# Redesigning a nanobody against a phage tail assembly protein

The target is a phage tail assembly protein from Roseovarius sp. HI0049.

Target sequence, possibly a single domain: MTKLKLEVPISHGGRTIRAVRIRRIPNRYIPKLCRAAEGDAFGFAEVAVALMTRLPEEVVGEFDAADFKRLALMLDRAIPKKLTTR

Starting nanobody, numbered sequentially along the chain: QVQLQESGGGLVQAGGSLRLSCAASGTTISTYWMGWYRQAPGKERELVASIVTSRLTVYADSVKGRFTISRDNAKNTVYLQMNSLKPEDTAVYYCAVADLRLRRGSGGEYYWGQGTQVTVSS

Predicted structure:
Amino acid sequence: MTKLKLEVPISHGGRTIRAVRIRRIPNRYIPKLCRAAEGDAFGFAEVAVALMTRLPEEVVGEFDAADFKRLALMLDRAIPKKLTTR
Amino acid sequence: QVQLQESGGGLVQAGGSLRLSCAASGTTISTYWMGWYRQAPGKERELVASIVTSRLTVYADSVKGRFTISRDNAKNTVYLQMNSLKPEDTAVYYCAVADLRLRRGSGGEYYWGQGTQVTVSS
């Protein structure tokens, strides 16, 4: 389990988030990943980062751009090795 | 700056095959979303196939089982293998890439090729 310190802490629910944990995305979310992948590329990235960090999508939307970029670079390792497309 | 160069289009009889190529320069595409779109006369541009990550591909329902998208990272090139072509596949095919590390409006934009014509005769 990898932990990533945010360059820019964010607030959510009265708490300050200073770091996030990087986790593999469970297989039960494959349908959600596939639906997001059918949409627009940038929307997919936000859904995938939210699932990888176990944070709500609106929280992921508040990350500093540099922090989001660092998280997005980790997506290949978090996504199940082979996904079935529709 | 990212530049995309499509090739491999042309005229083919129905039932035939074509392979489109999209060579990228100005960046390494291994971390990018990559896709093929097509636009027929009088229609809106539509997604045909995409490689969303190294682990996920998506196809339009109309091409499933007939088209295969692939990527060669060593050549910085993406391919679209088109088999069992039908007249309704006639369109200009565009290669597109997006850097998933960026958000739309915050530096995240699609980059497009100039397009390559595919014409399928009956």

All structures and effects on binding here are a prediction model's presumably reasonable guesses, not measurements.

## 1. Thr53His + Leu102Met + Glu109Val

Thr53His + Leu102Met + Glu109Val is predicted to be neutral, so the starting design stays. In CDR2, Thr53 lies against the target's Phe44 and Ile79. Histidine leaves them to hydrogen-bond with target Asp76, while the binder's Ser54 loses its bonds to that aspartate, perhaps an even trade. The CDR3 positions 102 and 109 only graze the target before and after.

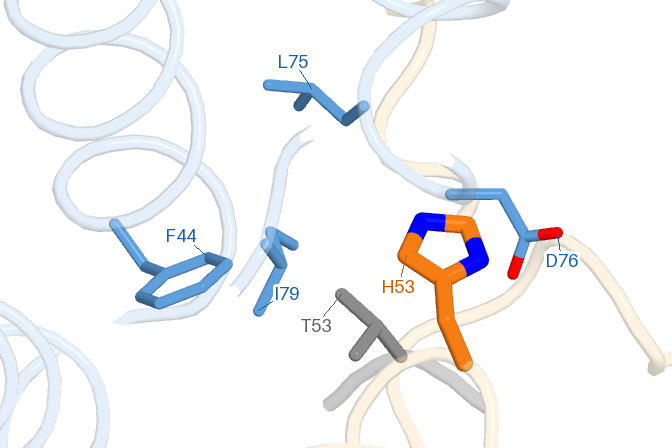
Thr53His, with the old side chain gray, the new one orange, and target residues Phe44, Leu75, Asp76 and Ile79 blue. Each close-up shows one of several predicted models, with close polar atoms joined by dashes; the text counts only contacts that most of the models share.

## 2. Leu100Glu + Gly108Met

Leu100Glu + Gly108Met ranks worse and is dropped. In CDR3, Leu100 covers the target's Ala41 and Phe44, and Gly108 skims its Phe42. The mutant cannot be placed reliably, so its contacts are unknown. A carboxylate probably suits this hydrophobic patch poorly, though the methionine may share the blame.

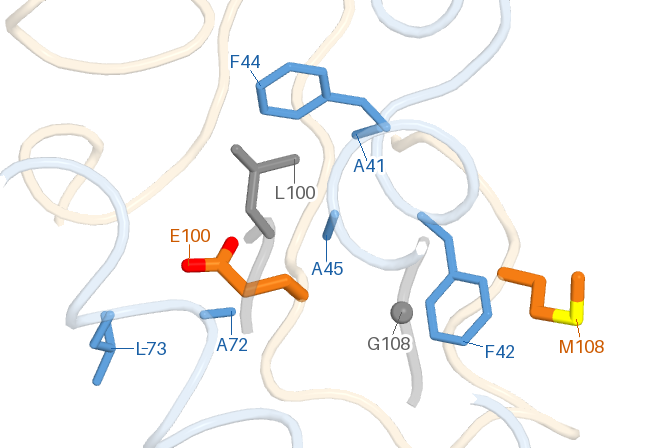
Leu100Glu + Gly108Met, with target residues including Ala41, Phe42 and Phe44.

## 3. Arg103Lys

Arg103Lys ranks about level with the starting design and is not kept. This CDR3 arginine hydrogen-bonds to the target backbone at Gly61 and Phe63 and leans on Phe68, whereas lysine finds no lasting partner. Gains in CDR2 may compensate: Thr57 pairs its backbone with target Leu83, and Tyr59 meets target Thr84.

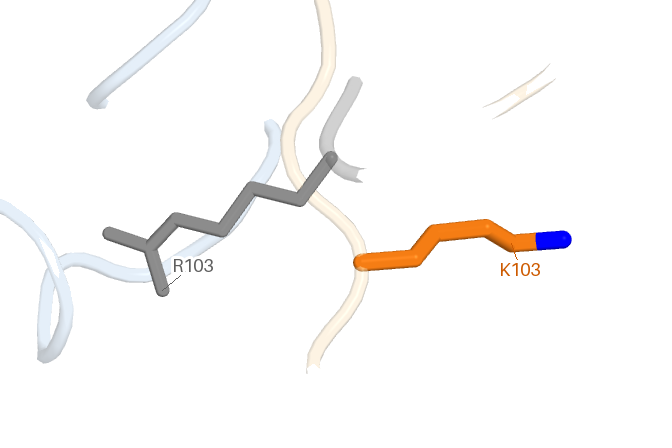
Arg103Lys, with the old binder laid onto the new pose.

## 4. Ser54Asn

Ser54Asn is predicted to bind better and becomes the best design so far. Like serine, asparagine at this CDR2 position hydrogen-bonds to target Asp76 through both backbone and side chain, but it also rests against the aspartate. That closer fit may explain the gain, along with a new hydrogen bond from the binder's Tyr110 to target Asp40.

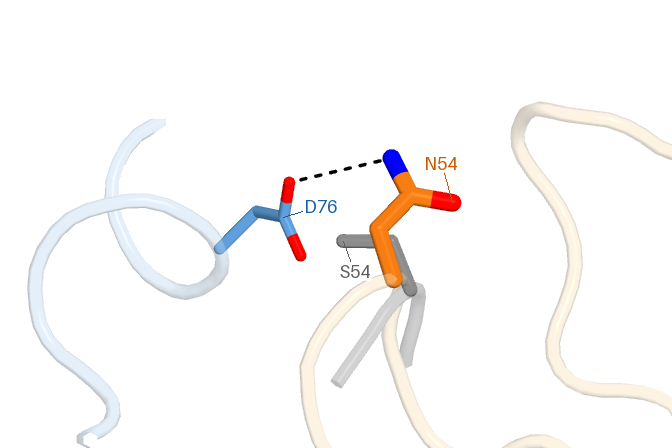
Ser54Asn beside the target's Asp76.

## 5. Trp33Tyr + Thr57Leu

Trp33Tyr + Thr57Leu comes out ahead in the prediction, and both changes are carried forward. In CDR1, tyrosine sits on target Ala41 as tryptophan did. In CDR2, Thr57 only brushes the target's C-terminal tail, while Leu57 forms backbone-to-backbone hydrogen bonds with its Leu83 and Thr85. This strand-like pairing is an attractive explanation, but neither change is tested alone.

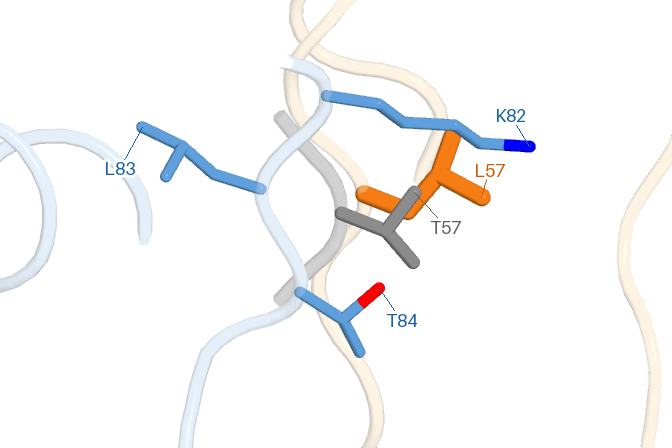
Thr57Leu alongside the target's Lys82, Leu83 and Thr84.

## 6. Asn54Arg

Asn54Arg is predicted to be deleterious, so asparagine stays. Arginine makes a salt bridge with target Asp76 in place of the backbone and side-chain hydrogen bonds. Nearby, the binder's Val52 and Leu56 lose touch with target Ala37. Complementary charge seems to matter less here than a short side chain that holds CDR2 close.

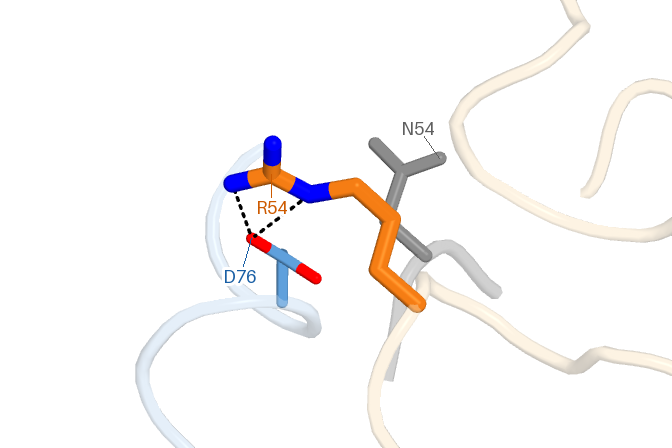
Asn54Arg beside the target's Asp76.

## 7. Arg55Lys + Leu56Phe + Asp99Tyr

Arg55Lys + Leu56Phe + Asp99Tyr ranks far worse and is discarded. In CDR2, lysine preserves much of arginine's hold on target Asp76, Ile79 and Leu83, while Phe56 leaves target Ala37 and reaches Leu33 and Cys34. Position 99 in CDR3 remains peripheral. The binder shifts, and its Leu100 comes off target Ala41 and Phe44. The bulkier residue 56 may drive this movement, though the changes cannot be separated.

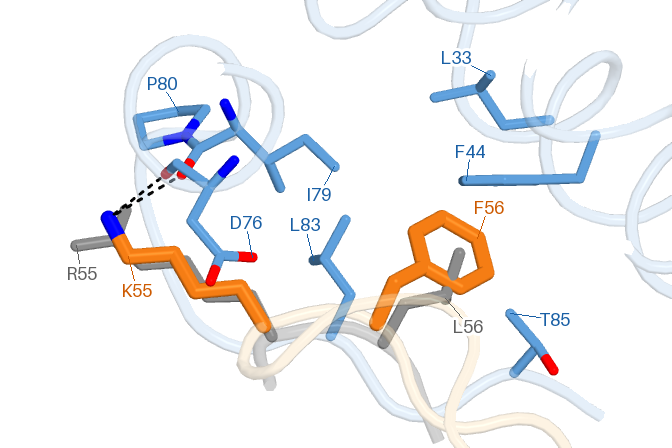
Arg55Lys + Leu56Phe, with target residues including Leu33, Phe44, Asp76, Ile79 and Leu83.

## 8. Tyr33Trp + Tyr110Trp

With Tyr33Trp + Tyr110Trp the nanobody is predicted to bind worse, and both tyrosines stay. Trp33 spreads from target Ala41 onto Ala37, Asp40 and Phe44. In CDR3, Trp110 hydrogen-bonds to target Asp40 but gives up tyrosine's bond to the Ala41 backbone and its contact with Phe42. The binder's Leu100 also leaves Phe42, so uncovering that ring may outweigh the added contacts.

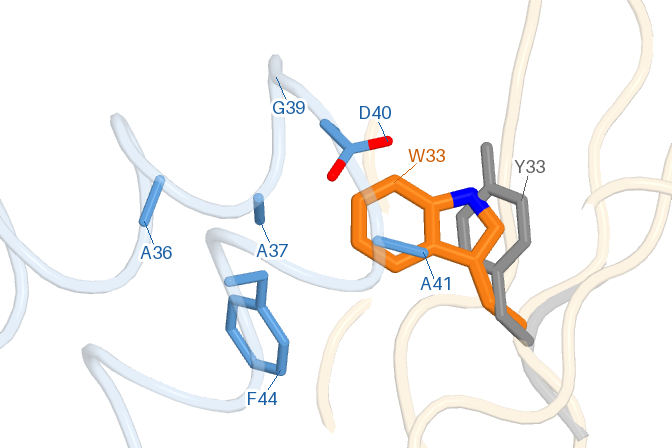
Tyr33Trp, with target residues including Ala37, Asp40, Ala41 and Phe44.

## 9. Asn54Tyr + Arg104Lys + Gly108Leu

Asn54Tyr + Arg104Lys + Gly108Leu falls far behind in the prediction and is rejected. No trustworthy arrangement of the complex emerges, so only the old contacts offer clues. The changes put at risk Asn54's hydrogen bonds to target Asp76 and, in CDR3, Arg104's salt bridge to target Asp40. They also replace a flexible glycine near target Phe42. Any of these could matter.

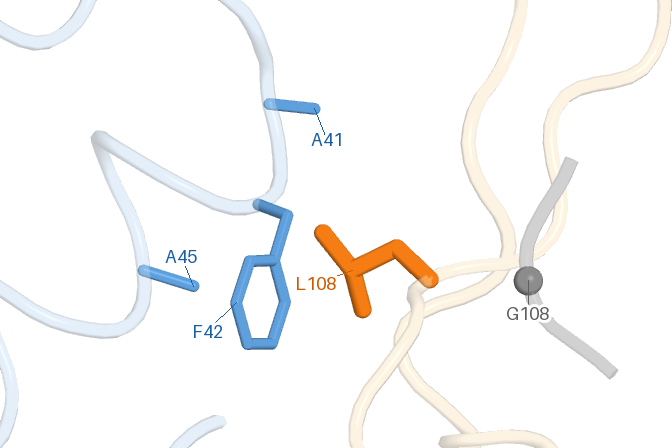
Gly108Leu, with the target's Ala41, Phe42 and Ala45.

## 10. Asn54Ile + Leu57Arg + Arg101Lys

Asn54Ile + Leu57Arg + Arg101Lys ranks worse than the best design so far and is set aside. Ile54 touches target Asp76 without hydrogen-bonding to it, and Arg57 loses the backbone pairing with target Leu83 and Thr85. In CDR3, Lys101 keeps arginine's contacts with target Ala72 and Leu73 but not Lys69. Each site gives something up, so the cost may be shared.

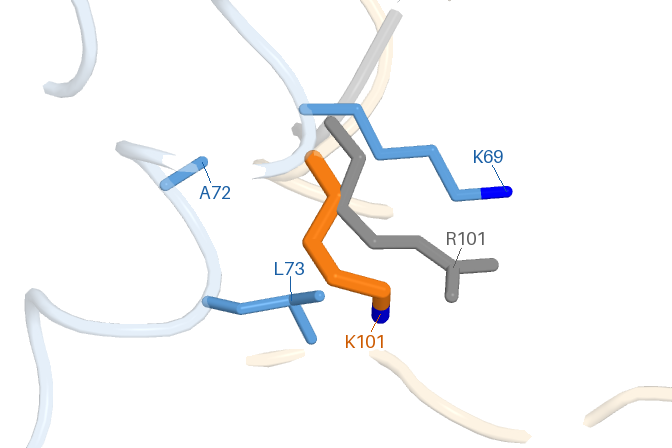
Arg101Lys near the target's Lys69, Ala72 and Leu73.

## 11. Leu56Phe + Arg101Tyr + Arg104Ser

Leu56Phe + Arg101Tyr + Arg104Ser is predicted to be strongly deleterious and goes no further. Phe56 again moves from target Ala37 toward Leu33 and Cys34, and Tyr101 retains only target Lys69. Ser104 hydrogen-bonds to target Glu46, sacrificing the Asp40 salt bridge and the Phe42 contact. The binder's Thr53 and Asn54 also lose their bonds to target Asp76, suggesting damage to the grip of both CDR2 and CDR3.

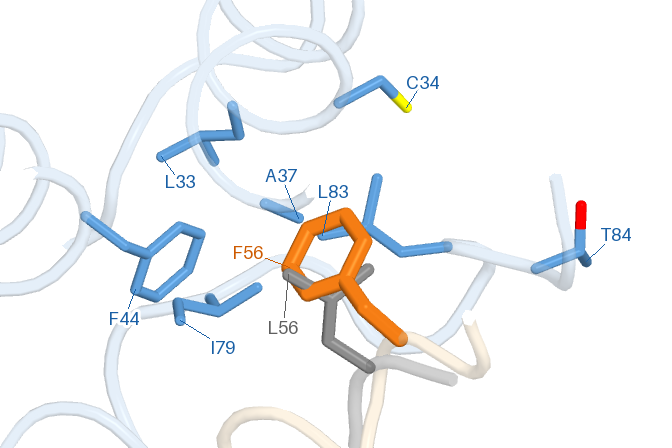
Leu56Phe, with target residues including Leu33, Cys34, Ala37, Phe44 and Ile79.

## 12. Leu56Gln + Leu100Ile

Leu56Gln + Leu100Ile comes out about even in the prediction, so both leucines remain. Gln56 withdraws from target Ala37 and Phe44, while Ile100 keeps target Ala41 and exchanges Phe42 and Phe44 for Ala45. The binder's Arg55 gains a salt bridge to target Asp76 and leans on Leu83, which may offset the lost hydrophobic contact.

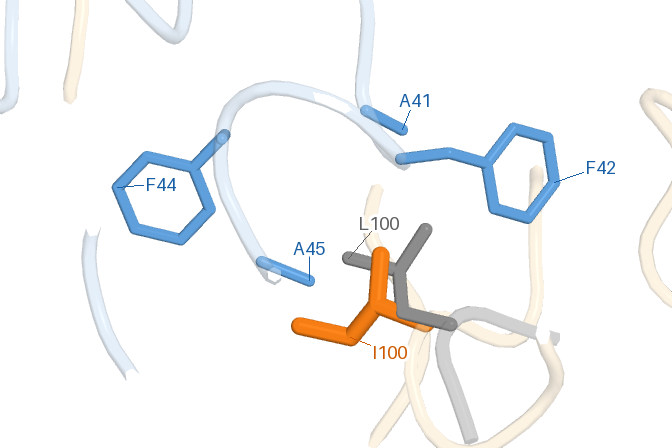
Leu100Ile, with the target's Ala41, Phe42, Phe44 and Ala45.

## 13. Thr53Ile + Ala98Trp

The mutant Thr53Ile + Ala98Trp is predicted to bind far worse and is dropped. Isoleucine keeps target Ile79, but loses Phe44 and lacks the hydroxyl that Thr53 now offers to Asp76. In CDR3, Trp98 covers target Ala41 and Phe42, where alanine met only Phe42. The binder moves, perhaps to accommodate the indole, and its Asn54 also loses its hydrogen bonds to Asp76.

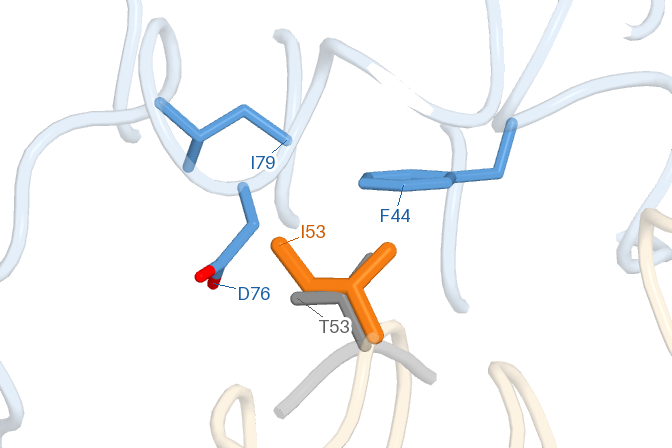
Thr53Ile, with the target's Phe44, Asp76 and Ile79.

## 14. Asn54Ser + Leu100Tyr + Glu109Arg

Asn54Ser + Leu100Tyr + Glu109Arg is predicted to be beneficial and becomes the best design so far. The restored Ser54 bonds to target Asp76 just as asparagine did, and position 109 still hardly reaches target Phe42. Tyr100 lies across target Ala41, Phe42 and Ala45, leaving Phe44. Elsewhere, the binder's Leu56 gains target Leu33, and its Leu102 gains target Lys69. An aromatic ring plausibly suits the small alanines beneath position 100, but its contribution is not isolated.

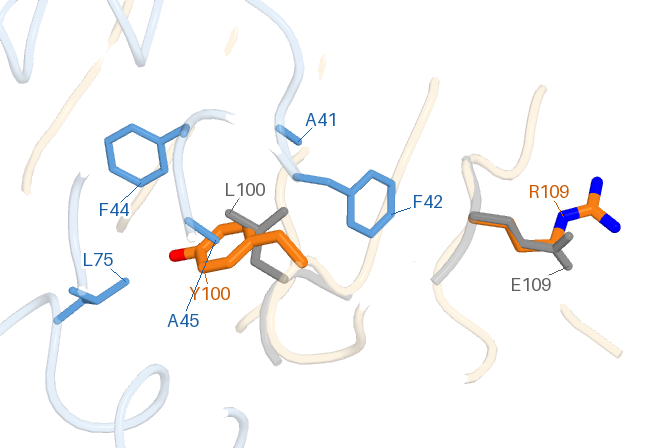
Leu100Tyr + Glu109Arg, with target residues including Ala41, Phe42, Phe44 and Ala45.

## 15. Val52Phe

Val52Phe ranks far worse, so valine stays. Val52 in CDR2 fits against target Ala37 and Phe44. Phenylalanine keeps both and adds Ala41, but its neighbours suffer: Thr53 comes away from target Phe44 and Ile79, and Arg55 loses its hydrogen bond to the Ile79 backbone. The ring appears too large for the loop to seat as before.

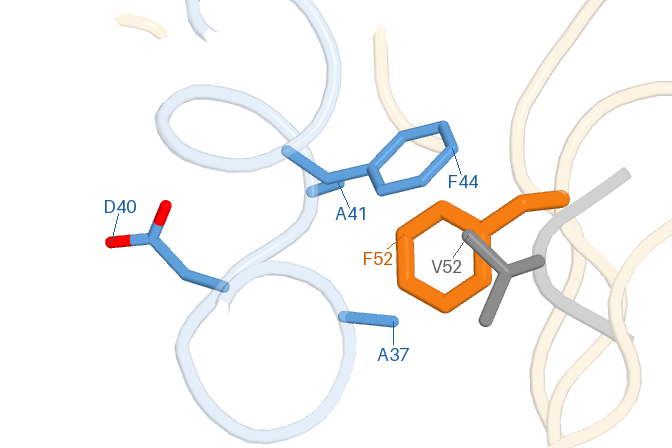
Val52Phe, with the target's Ala37, Asp40, Ala41 and Phe44.

## 16. Val52Phe + Leu102Ser

Val52Phe + Leu102Ser comes out far behind in the prediction and is not adopted. Phe52 again adds target Ala41, while Ser102 in CDR3 touches target Phe68 instead of Lys69. The binder's Arg55 loses the same backbone bond, and its Val58 leaves target Ala37 and Glu38. Serine evidently does not rescue the phenylalanine.

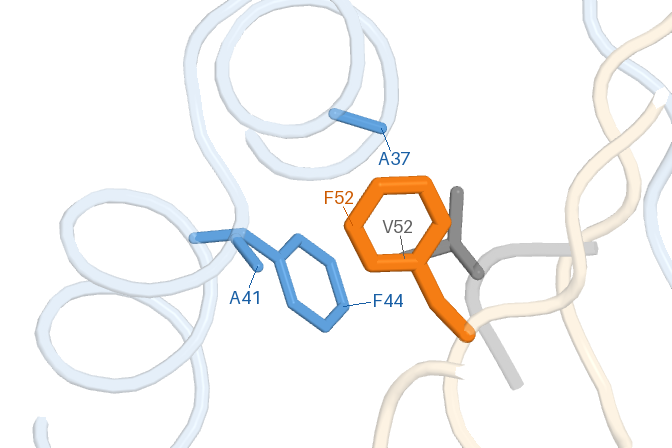
Val52Phe, with the target's Ala37, Ala41 and Phe44.

## 17. Tyr32Ile + Val52Phe + Leu102Ser

Tyr32Ile + Val52Phe + Leu102Ser is predicted to bind worse, leaving the best design so far unchanged. Tyr32 in CDR1 has no persistent contact, but with the binder repositioned, Ile32 reaches target Phe44, Ala45 and Ala72. Ser102 now hydrogen-bonds to the backbone of target Phe63. These gains may soften the cost of Phe52, yet CDR2 still loses contacts with target Ile79 and Glu38.

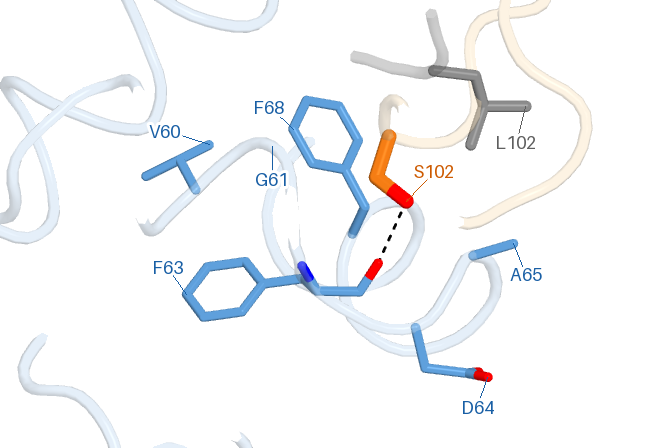
Leu102Ser, with the old binder laid onto the new pose and target residues including Gly61, Phe63 and Phe68.

## 18. Gly108Phe + Tyr110Trp

Gly108Phe + Tyr110Trp ranks far worse and is discarded. Tyr110 hydrogen-bonds to target Asp40 and the Ala41 backbone and rests on Phe42, but the mutant's placement is too uncertain to say what survives. Every mutant that enlarges Gly108 shows this uncertainty, hinting that CDR3 needs glycine's size or flexibility there, although other changes always accompany it.

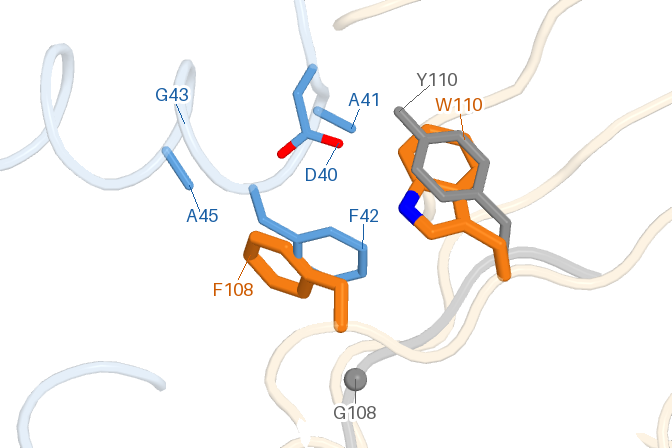
Gly108Phe + Tyr110Trp laid onto the earlier design's pose, with target residues including Asp40, Ala41 and Phe42.

## 19. Met34Ser + Gly105Ser

Met34Ser + Gly105Ser ranks better, and both changes are kept. Neither position 34 in CDR1 nor position 105 in CDR3 maintains contact with the target, before or after, so the contacts do not explain the gain.

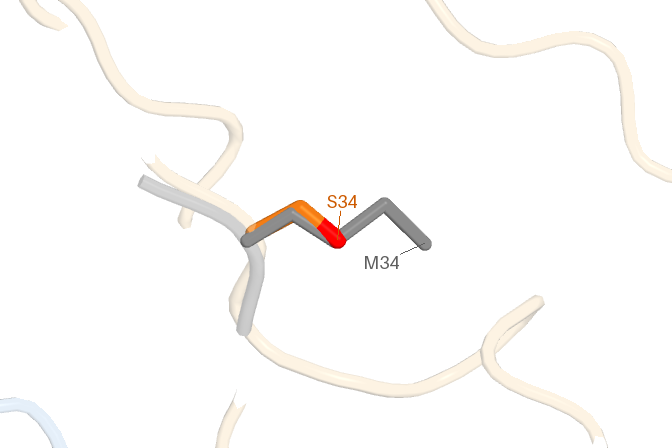
Met34Ser, with no target residue close enough to be drawn.

## What the predictions favor for this target

The best design overall is mutant 19, which ranks far better than the start and has a confidently predicted interface. It carries Trp33Tyr + Met34Ser + Thr57Leu + Leu100Tyr + Gly105Ser + Glu109Arg, with position 54 back at serine.

Final sequence: QVQLQESGGGLVQAGGSLRLSCAASGTTISTYYSGWYRQAPGKERELVASIVTSRLLVYADSVKGRFTISRDNAKNTVYLQMNSLKPEDTAVYYCAVADYRLRRSSGGRYYWGQGTQVTVSS

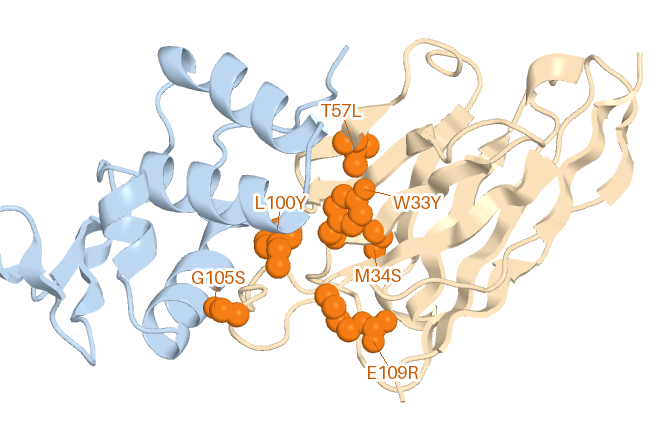
The final complex, with the target pale blue, the binder pale orange, and side chains that differ from the start as orange spheres.

The predictions favor a compact, closely seated CDR2. That means a small hydrophobic Val52 against target Ala37 and Phe44, Thr53 touching target Phe44 and Ile79 while bonding to Asp76, and a short hydrogen-bond donor, serine or asparagine, at 54 for the same aspartate. Arg55 and Leu57 pair their backbones with the target's tail at Leu83 and Thr85. Between them, Leu56 covers hydrophobic surface, although glutamine is tolerated in one combination.

Around the target's Ala41 and Phe42, the favored binder presents tyrosines at 33, 100 and 110 and a small Ala98, with Arg104 supplying a positive charge for target Asp40. The long side chain of Arg101 lies along the target helix bearing Lys69, Ala72 and Leu73. The binder's Arg103, though well connected, can become lysine at little predicted cost.

The clearest things to avoid are phenylalanine at 52 and arginine at 54, each predicted to be deleterious alone. Combined changes also argue, less directly, against phenylalanine at 56, tryptophan at 98 or 110, a negative charge at 100, and replacing Arg104 or Gly108. A larger side chain often touches more of this target, but the predictions generally disfavor it when its neighbours lose their hold.